Reading an antibody interface, substitution by substitution

The starting design is an antibody Fv set against a bacterial aminomethyltransferase C-terminal domain-containing protein. All structures and binding outcomes here come from computation, and none from experiment.

Target: MLRKIRDEGPSRKLAAFSMIGRGIPRHGYVISDGQNAIGEVSSGGPSPTLDMNIGMGYVPIEYSTLGSTIFIEIRGRPVEAKVTTLPFYTRRRNA

Starting design: VH: EVQLVQSGAEVKKPGESLKISCKGSGYGSAYRRLSWVRQMPGKGLEWMGFIWMSVSSPNYAPSFQGQVTISADKSISTAYLQWSSLKASDTAMYYCARDIFQGGVYSFDSWGQGTLVTVSS VL: DIQMTQSPSSLSASVGDRVTITCRASQSVYSSFAWYQQKPGKAPKLLIYASSNLESGVPSRFSGSGSGTDFTLTISSLQPEDFATYYCQQSRYYAWTFGQGTKVEIK

The predicted pose of the binder on its target:
């Protein structure tokens, strides 16, 4: 049996991301695939340790694949970001 | 195949309120970003602002901030443009337009037919 | 505010002519730039997106070029149905702005 993707509504996953384009992701900013809003930034800001701007937000699971491209809408512009691992987990393993 | 259908022409007096609508149809319209564009008689196009339908969060061009209200009802795929007190200078054609992301940028690929608003005593 | 200045404001040309319209942005908008056509009494119609890409369904006689501050719309062989007003638009910097328009009339 193939369960058509009719699970309990769209399956969503918390995705971490780093900004490729210029801009700081802020709580409440829209996450998009370039045509449609797919989620919102739940937290974000600069990371001096990683020397980049990072954030997190819930998106449909098909948009949470590591390395995939998403966009953060900043003042009416789509700014490219890439889905990454959570920064804190990566950092802890380097100790 | 996206279609944007706007409410009909309006003739109003100064001081009256007005709410005009733009109903979207076609694939994925509930997630669309919609802009409003004004064209005063004999003049060019002016971007007024946009709204993401799914989060009902409007953004305004500075010259329109506080002059109009942009809102949406995603359950019926409809965006609204609204005045609390019309002025004669609000006489214009008002278009809604869908922003589409392609080639790395947004542009307006689908437009409503326009709603003519005439404000005169 | 990014000022978008079109040249010329209007022009008259014959069917078959090559028509060129320019648009200058007051600062670089990179390729975040589009051209629209508007016929009298009708809504605008997207012709060119991202400065040089032809929108689906638009005749190949239309082309766009440029980046940064200077952009050009070219109609290689003007047709009677190309009688319209053309608008440029930038989408790089909030708030997005249109040029003042270029009216193309058939001689």
């Amino acid at each position: 049996m193939l369960r058509k993707i009719r699970d309990e509504g769209p399956s969503r996953k918390l995705a971490a991301f780093s900004m490729i384009g210029r801009g700081i992701p802020r709580h409440g900013y829209v996450i998009s695939d370039g045509q449609n809003a797919i989620g919102e930034v739940s937290s974000g800001g600069p990371s001096p340790t990683l020397d980049m701007n990072i954030g997190m937000g819930y998106v449909p699971i098909e948009y949470s694949t590591l390395g995939s491209t998403i966009f953060i809408e900043i003042r009416g512009r789509p700014v490219e970001a890439k889905v990454t691992t959570l920064p804190f987990y990566t950092r802890r393993r380097n100790a | 195949e996206v279609q944007l259908v706007q409410s009909g022409a309006e003739v109003k007096k100064p001081g009256e309120s007005l709410k005009i609508s733009c109903k979207g149809s076609g694939y994925g319209s509930a997630y669309r970003r919609l802009s409003w564009v004004r064209q005063m008689p004999g003049k060019g196009l002016e971007w007024m602002g946009f709204i993401w339908m799914s989060v009902s969060s409007p953004n305004y061009a500075p010259s329109f901030q506080g002059q109009v209200t942009i809102s949406a009802d995603k359950s019926i795929s409809t965006a609204y443009l609204q005045w609390s007190s019309l002025k004669a200078s609000d006489t214009a054609m008002y278009y809604c337009a869908r922003d589409i992301f392609q080639g790395g940028v947004y542009s307006f690929d689908s437009w409503g037919q326009g709603t003519l608003v005439t404000v005169s005593s | 505010d990014i000022q978008m200045t079109q040249s010329p404001s209007s022009l008259s040309a014959s069917v078959g002519d090559r028509v060129t319209i320019t648009c200058r942005a007051s600062q670089s908008v990179y390729s975040s730039f589009a051209w629209y056509q508007q016929k009298p009494g009708k809504a605008p119609k997207l012709l060119i997106y991202a400065s040089s890409n032809l929108e689906s369904g638009v005749p190949s006689r239309f082309s766009g070029s440029g980046s940064g501050t200077d952009f050009t719309l070219t109609i290689s062989s003007l047709q009677p149905e190309d009688f319209a007003t053309y608008y440029c638009q930038q989408s790089r910097y909030y708030a997005w702005t249109f040029g003042q328009g270029t009216k193309v009339e058939i001689k």

Numbering runs sequentially along each chain. Heavy W52 lies against target V30, S32, N36, A37 and E73, and heavy R33 forms a salt bridge with E73. In CDR-H3, heavy F101 rests on target G34, F71 and P78, while heavy Y106 hydrogen-bonds to G34 and E73. Light CDR-L3 meets the target loop at R75 and G76 and the adjoining R77. This design is the first incumbent, the best so far, on which each candidate is built.

Candidate 1 substitutes light S to N at position 31 and Y to T at position 94. Does this undermine the incumbent's predicted binding?

Result: Yes, it does, and the incumbent stays. Light S31 had no steady contact, whereas light Y94 lay against target R75. Threonine may cover that arginine too poorly, but the candidate cannot be placed with confidence and neither substitution is isolated.

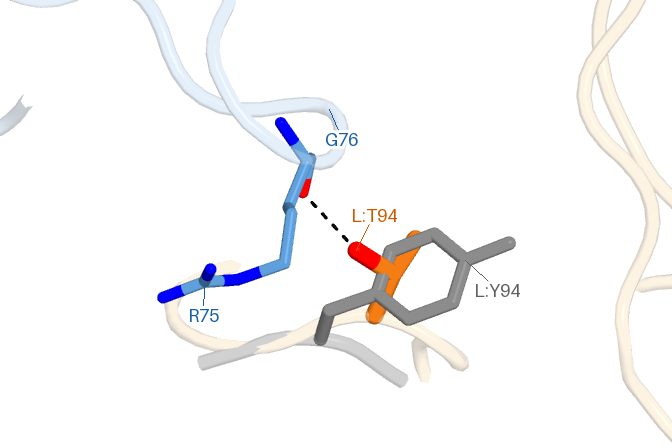
Light Y to T at position 94 beside target R75 and G76, with the old side chain gray, the new one orange and target residues blue. Here and below, any dashes link polar atoms that lie close in one sampled model; the text follows the consensus of the predictions, so the two can differ.

Candidate 2 substitutes heavy Y to N at position 31 and S to N at 57, plus light R to Y at 92 and W to Y at 96. Would one anticipate weaker binding?

Result: No, far better binding is predicted, and all four carry forward. Light Y92 lies against target R77 without the like-charge pairing of R92, and light Y96 adds a hydrogen bond to the target G76 backbone. Heavy N31 retains tyrosine's contacts with target N36 and A37, while heavy N57 only grazes target G28. Charge relief and the new bond are plausible contributors, though credit is shared.

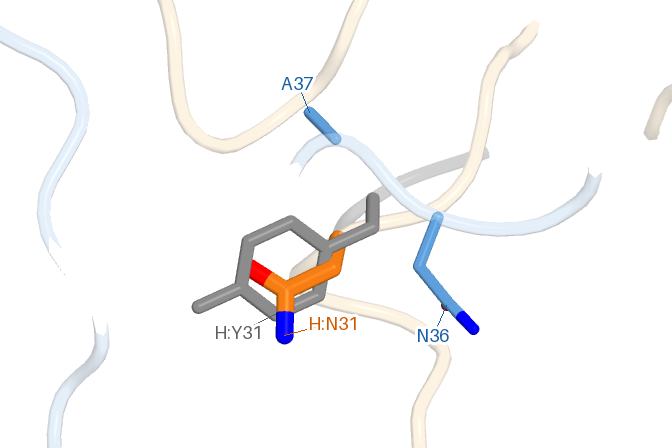
Heavy Y to N at position 31, with target N36 and A37.

Candidate 3 substitutes heavy V to L at position 55, plus light S to Y at 32 and Y to D at 93. Is it predicted to improve on the incumbent?

Result: Yes, and it becomes the incumbent. Heavy L55 reaches target A37 as well as V30. Two previously unengaged light positions join in: Y32 settles against target R77, and D93 forms a salt bridge with target R75. An aromatic face and a carboxylate both suit arginine, which may explain the joint gain.

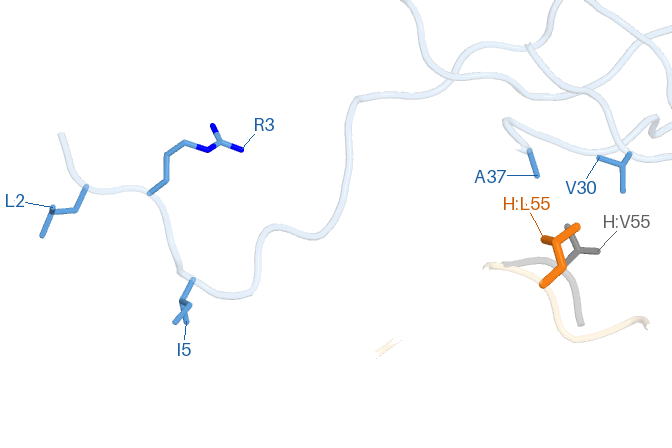
Heavy V to L at position 55, with target V30, A37 and neighbors.

Candidate 4 substitutes heavy R to D at position 33. Is this deleterious to modelled binding?

Result: Yes, severely, and it is dropped. Heavy R33 paired with target E73 and hydrogen-bonded to the G76 backbone; with aspartate, no reliable pose emerges. A short acid facing another acid probably replaces attraction with repulsion.

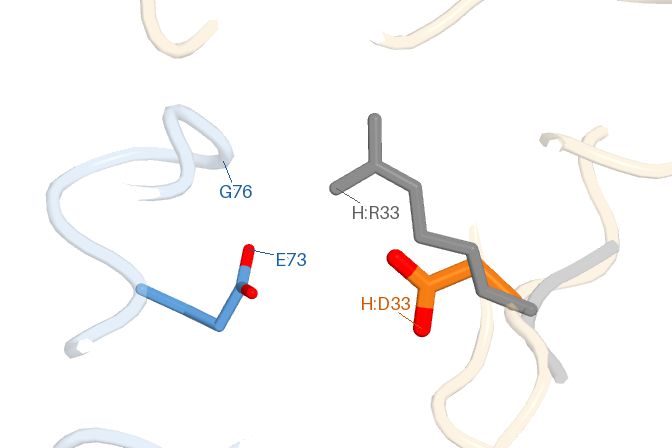
Heavy R to D at position 33, laid onto the incumbent's pose near target E73 and G76.

Candidate 5 substitutes heavy F to M at position 101. Is predicted binding preserved, improved or reduced?

Result: Preserved, so the incumbent stays. Methionine still covers target G34, F71 and P78, although the contacts with Q35 lapse and heavy Y106 loses G34. This patch apparently accepts a sizeable hydrophobic side chain without requiring a ring.

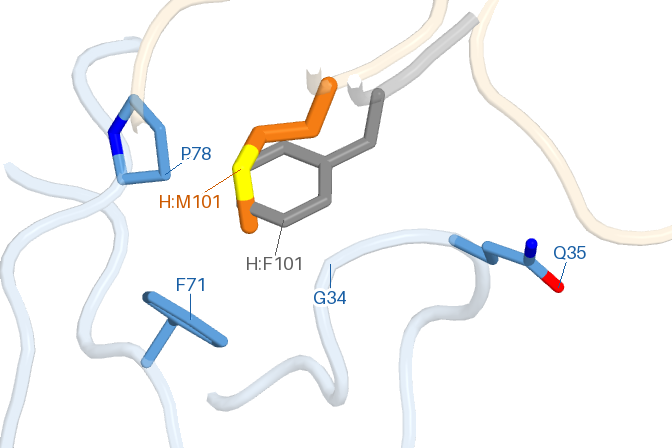
Heavy F to M at position 101, with target G34, Q35, F71 and P78.

Candidate 6 substitutes heavy I to N at position 100 and light Y to I at 94. Does this undercut what the incumbent does well?

Result: No, it builds on it in the prediction, and both are kept. Heavy I100 only brushed target Q35, whereas the N100 amide hydrogen-bonds to it. Light I94 still lies against target R75 and bonds to it through the backbone, replacing tyrosine's contacts with G76. Either change could account for the gain.

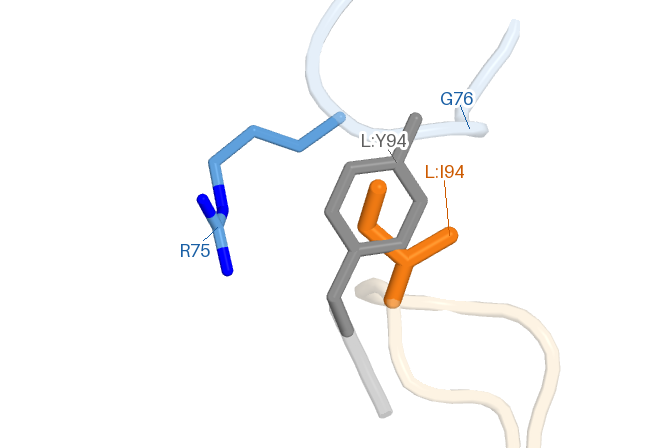
Light Y to I at position 94, with target R75 and G76.

Candidate 7 substitutes heavy F to S at position 101 and light Y to N at 96. Should one expect it to bind less well?

Result: Yes, weaker binding is expected, and the incumbent stays. Heavy S101 hydrogen-bonds to the target G34 backbone but leaves F71 and P78. Light N96 loses tyrosine's bond and packing at target G76. The new polar contact seemingly cannot repay the combined losses.

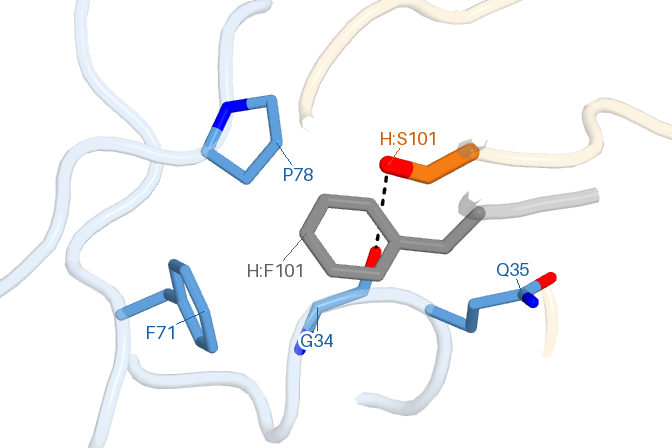
Heavy F to S at position 101, with target G34, Q35, F71 and P78.

Candidate 8 substitutes heavy G to N at position 28. Is an improvement predicted?

Result: Yes, and it takes over as incumbent. Neither residue steadily touches the target, and elsewhere heavy W52 loses target S32 and heavy L55 loses target A37. The contacts do not explain this gain.

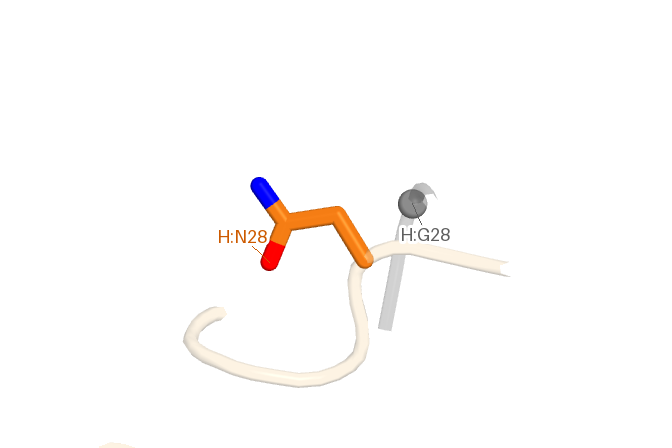
Heavy G to N at position 28, with no target residue close enough to draw.

Candidate 9 substitutes heavy R to Q at position 33, P to I at 58 and V to Q at 105. Is the set harmful to predicted binding?

Result: Yes, greatly, and it is discarded. Its placement is uncertain. Of the replaced residues, only heavy R33 held the target steadily, and neutral glutamine cannot reproduce its salt bridge to target E73. That is the likeliest cause, though replacing proline could also reshape CDR-H2.

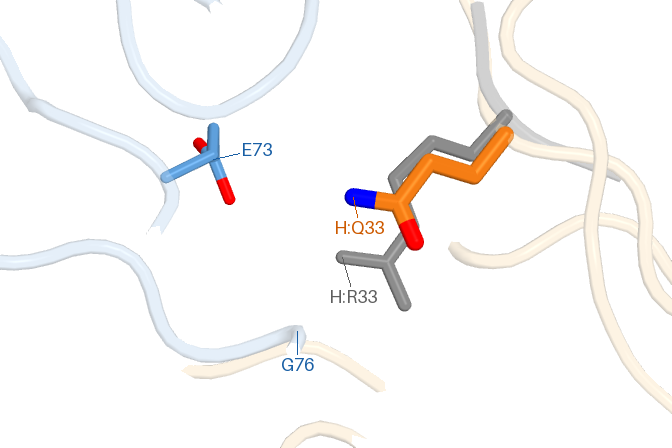
Heavy R to Q at position 33, laid onto the incumbent's pose near target E73 and G76.

Candidate 10 substitutes heavy N to K at position 31, R to Q at 33, L to V at 55 and P to I at 58. Does computed binding hold, rise or fall?

Result: It falls sharply, and the incumbent stays. Heavy K31 keeps the contacts with target N36 and A37, heavy V55 touches target V30, A37 and E40, and heavy I58 remains unengaged. Heavy Q33, however, scarcely reaches target E73 and loses the G76 bond. The missing arginine is again the leading suspect.

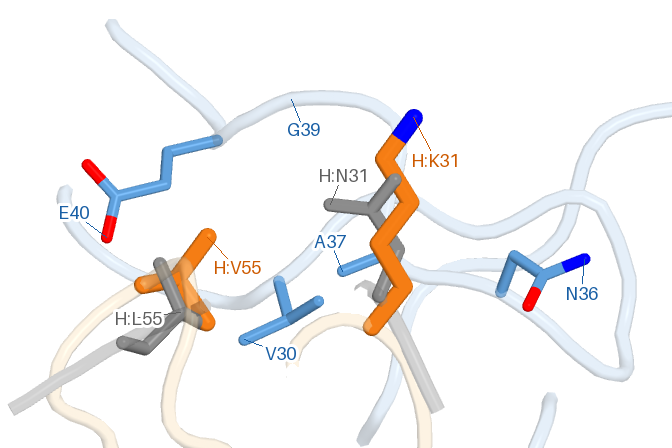
Heavy N to K at position 31 and L to V at 55, with target V30, N36, A37, G39 and E40.

Candidate 11 substitutes heavy G to T at position 104. Does this undermine modelled binding?

Result: No, it keeps pace, and the incumbent stays. Both residues merely skim target P78, suggesting room for a small side chain with little to gain.

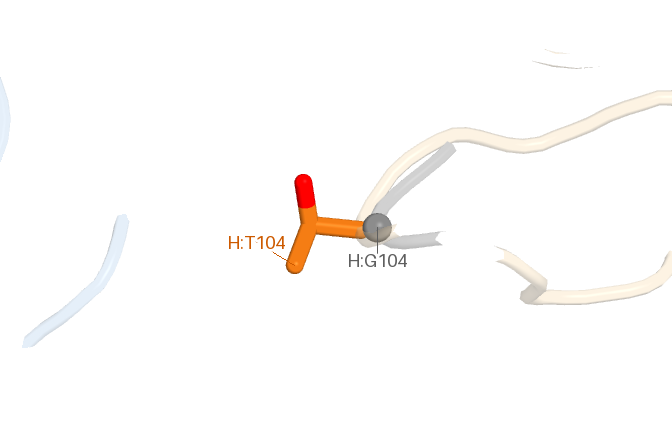
Heavy G to T at position 104, with no target residue close enough to draw.

Candidate 12 substitutes heavy R to T at position 32 and W to N at 52. Would one anticipate poorer binding?

Result: Yes, much poorer binding is predicted, and neither is kept. Heavy R32 hydrogen-bonded to target Q35, while heavy W52 spanned target V30, N36, A37 and E73. The candidate has no dependable pose. Shorter side chains probably forfeit both reach and buried surface, in unknown shares.

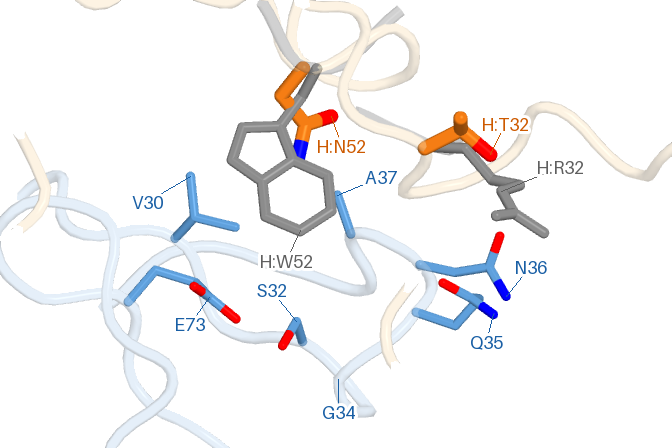
Heavy W to N at position 52 and R to T at 32, laid onto the incumbent's pose near target V30, Q35, N36, A37 and E73.

Candidate 13 substitutes heavy V to Q at position 105. Is it predicted to surpass the incumbent?

Result: No, they are roughly equal, and the incumbent stays. Valine had no steady contact, and glutamine only brushes target P78. This substitution is therefore unlikely to have driven candidate 9's decline.

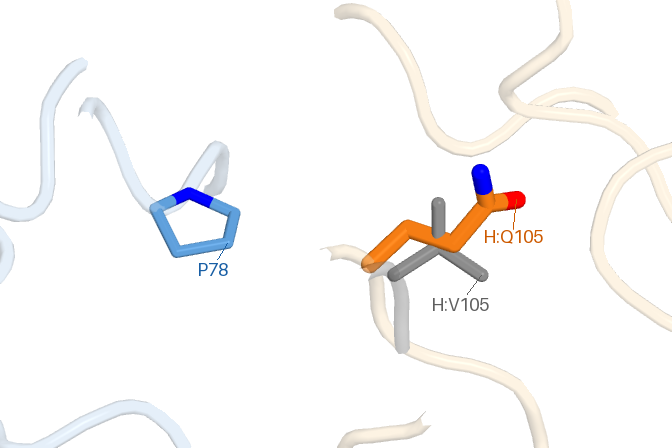
Heavy V to Q at position 105, with target P78.

Candidate 14 substitutes heavy L to D at position 55, plus light Y to S at 32 and D to G at 93. Is this deleterious in the prediction?

Result: Yes, strongly, and it is set aside. No trustworthy pose remains. The replaced residues covered target V30, lay against R77 and paired with R75, respectively. Serine and glycine probably cannot do those jobs, and aspartate is a poor match for hydrophobic V30.

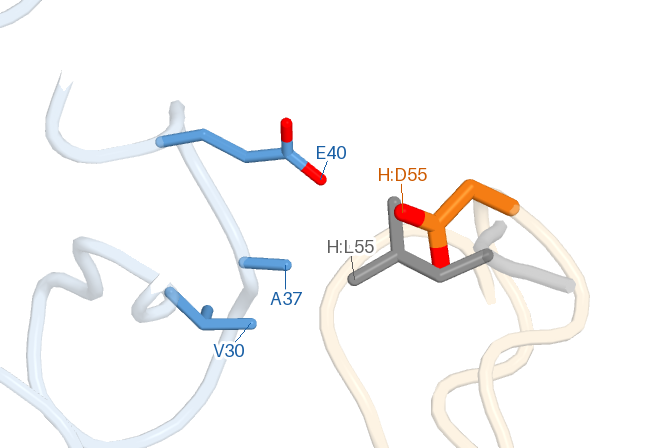
Heavy L to D at position 55, laid onto the incumbent's pose near target V30, A37 and E40.

Candidate 15 substitutes heavy F to H at position 101 and G to L at 104, plus light Y to D at 92 and I to Q at 94. Is expected binding preserved, improved or reduced?

Result: Greatly reduced in the prediction, so the incumbent stays. Heavy H101 still covers target G34, F71 and P78, heavy L104 reaches F71, and light D92 gains a salt bridge to target R77. Yet light Q94 and D93 no longer pack against target R75, and heavy L55 leaves target V30. Lost packing may outweigh the added charge pair, but no single substitution can be blamed.

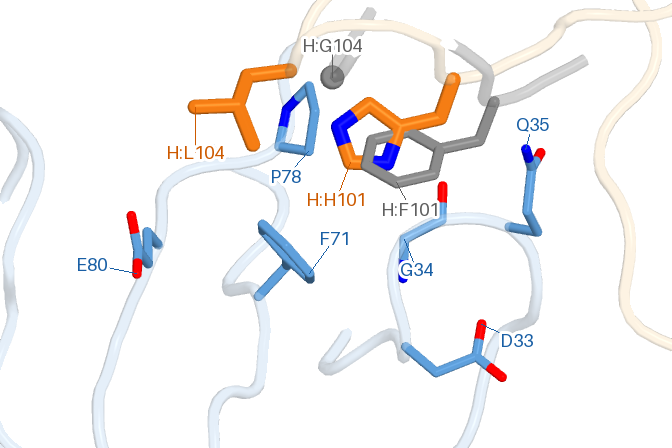
Heavy F to H at position 101 and G to L at 104, with target G34, Q35, F71, P78 and neighbors.

The best design overall is candidate 8, which has a confidently modelled interface and is predicted to bind far better than the start. It carries the substitutions of candidates 2, 3, 6 and 8.

Final design: VH: EVQLVQSGAEVKKPGESLKISCKGSGYNSANRRLSWVRQMPGKGLEWMGFIWMSLSNPNYAPSFQGQVTISADKSISTAYLQWSSLKASDTAMYYCARDNFQGGVYSFDSWGQGTLVTVSS VL: DIQMTQSPSSLSASVGDRVTITCRASQSVYSYFAWYQQKPGKAPKLLIYASSNLESGVPSRFSGSGSGTDFTLTISSLQPEDFATYYCQQSYDIAYTFGQGTKVEIK

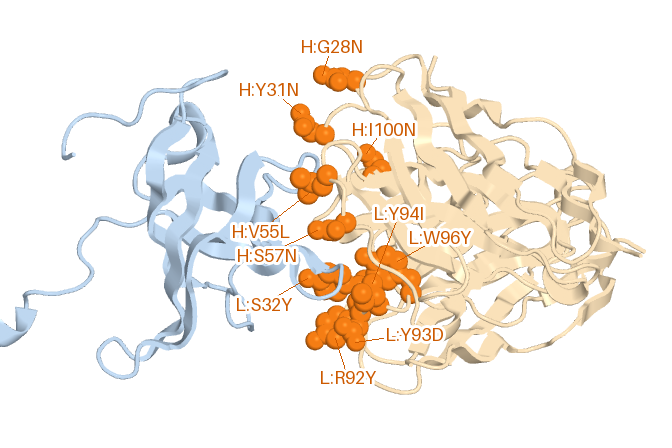
The final complex, with the target pale blue, the binder pale orange and side chains that differ from the start as orange spheres.

The predictions favor arginine at heavy 33 facing target E73, with heavy Y106 bonding there too. They favor hydrophobic cover from heavy W52 and L55 over target V30, and phenylalanine or methionine at heavy 101 over target F71 and P78. Target Q35 takes hydrogen bonds from heavy R32 and N100. On the light chain, the favored combination sets Y32 and Y92 against target R77, D93 and I94 against R75, and Y96 at the G76 backbone, though these were only tested in groups. Heavy 28 prefers asparagine to glycine for unexplained reasons, while heavy 104 and 105 tolerate modest changes. The predictions argue against removing the positive charge opposite E73, shrinking the large contacting side chains, or giving up packing to gain a polar contact.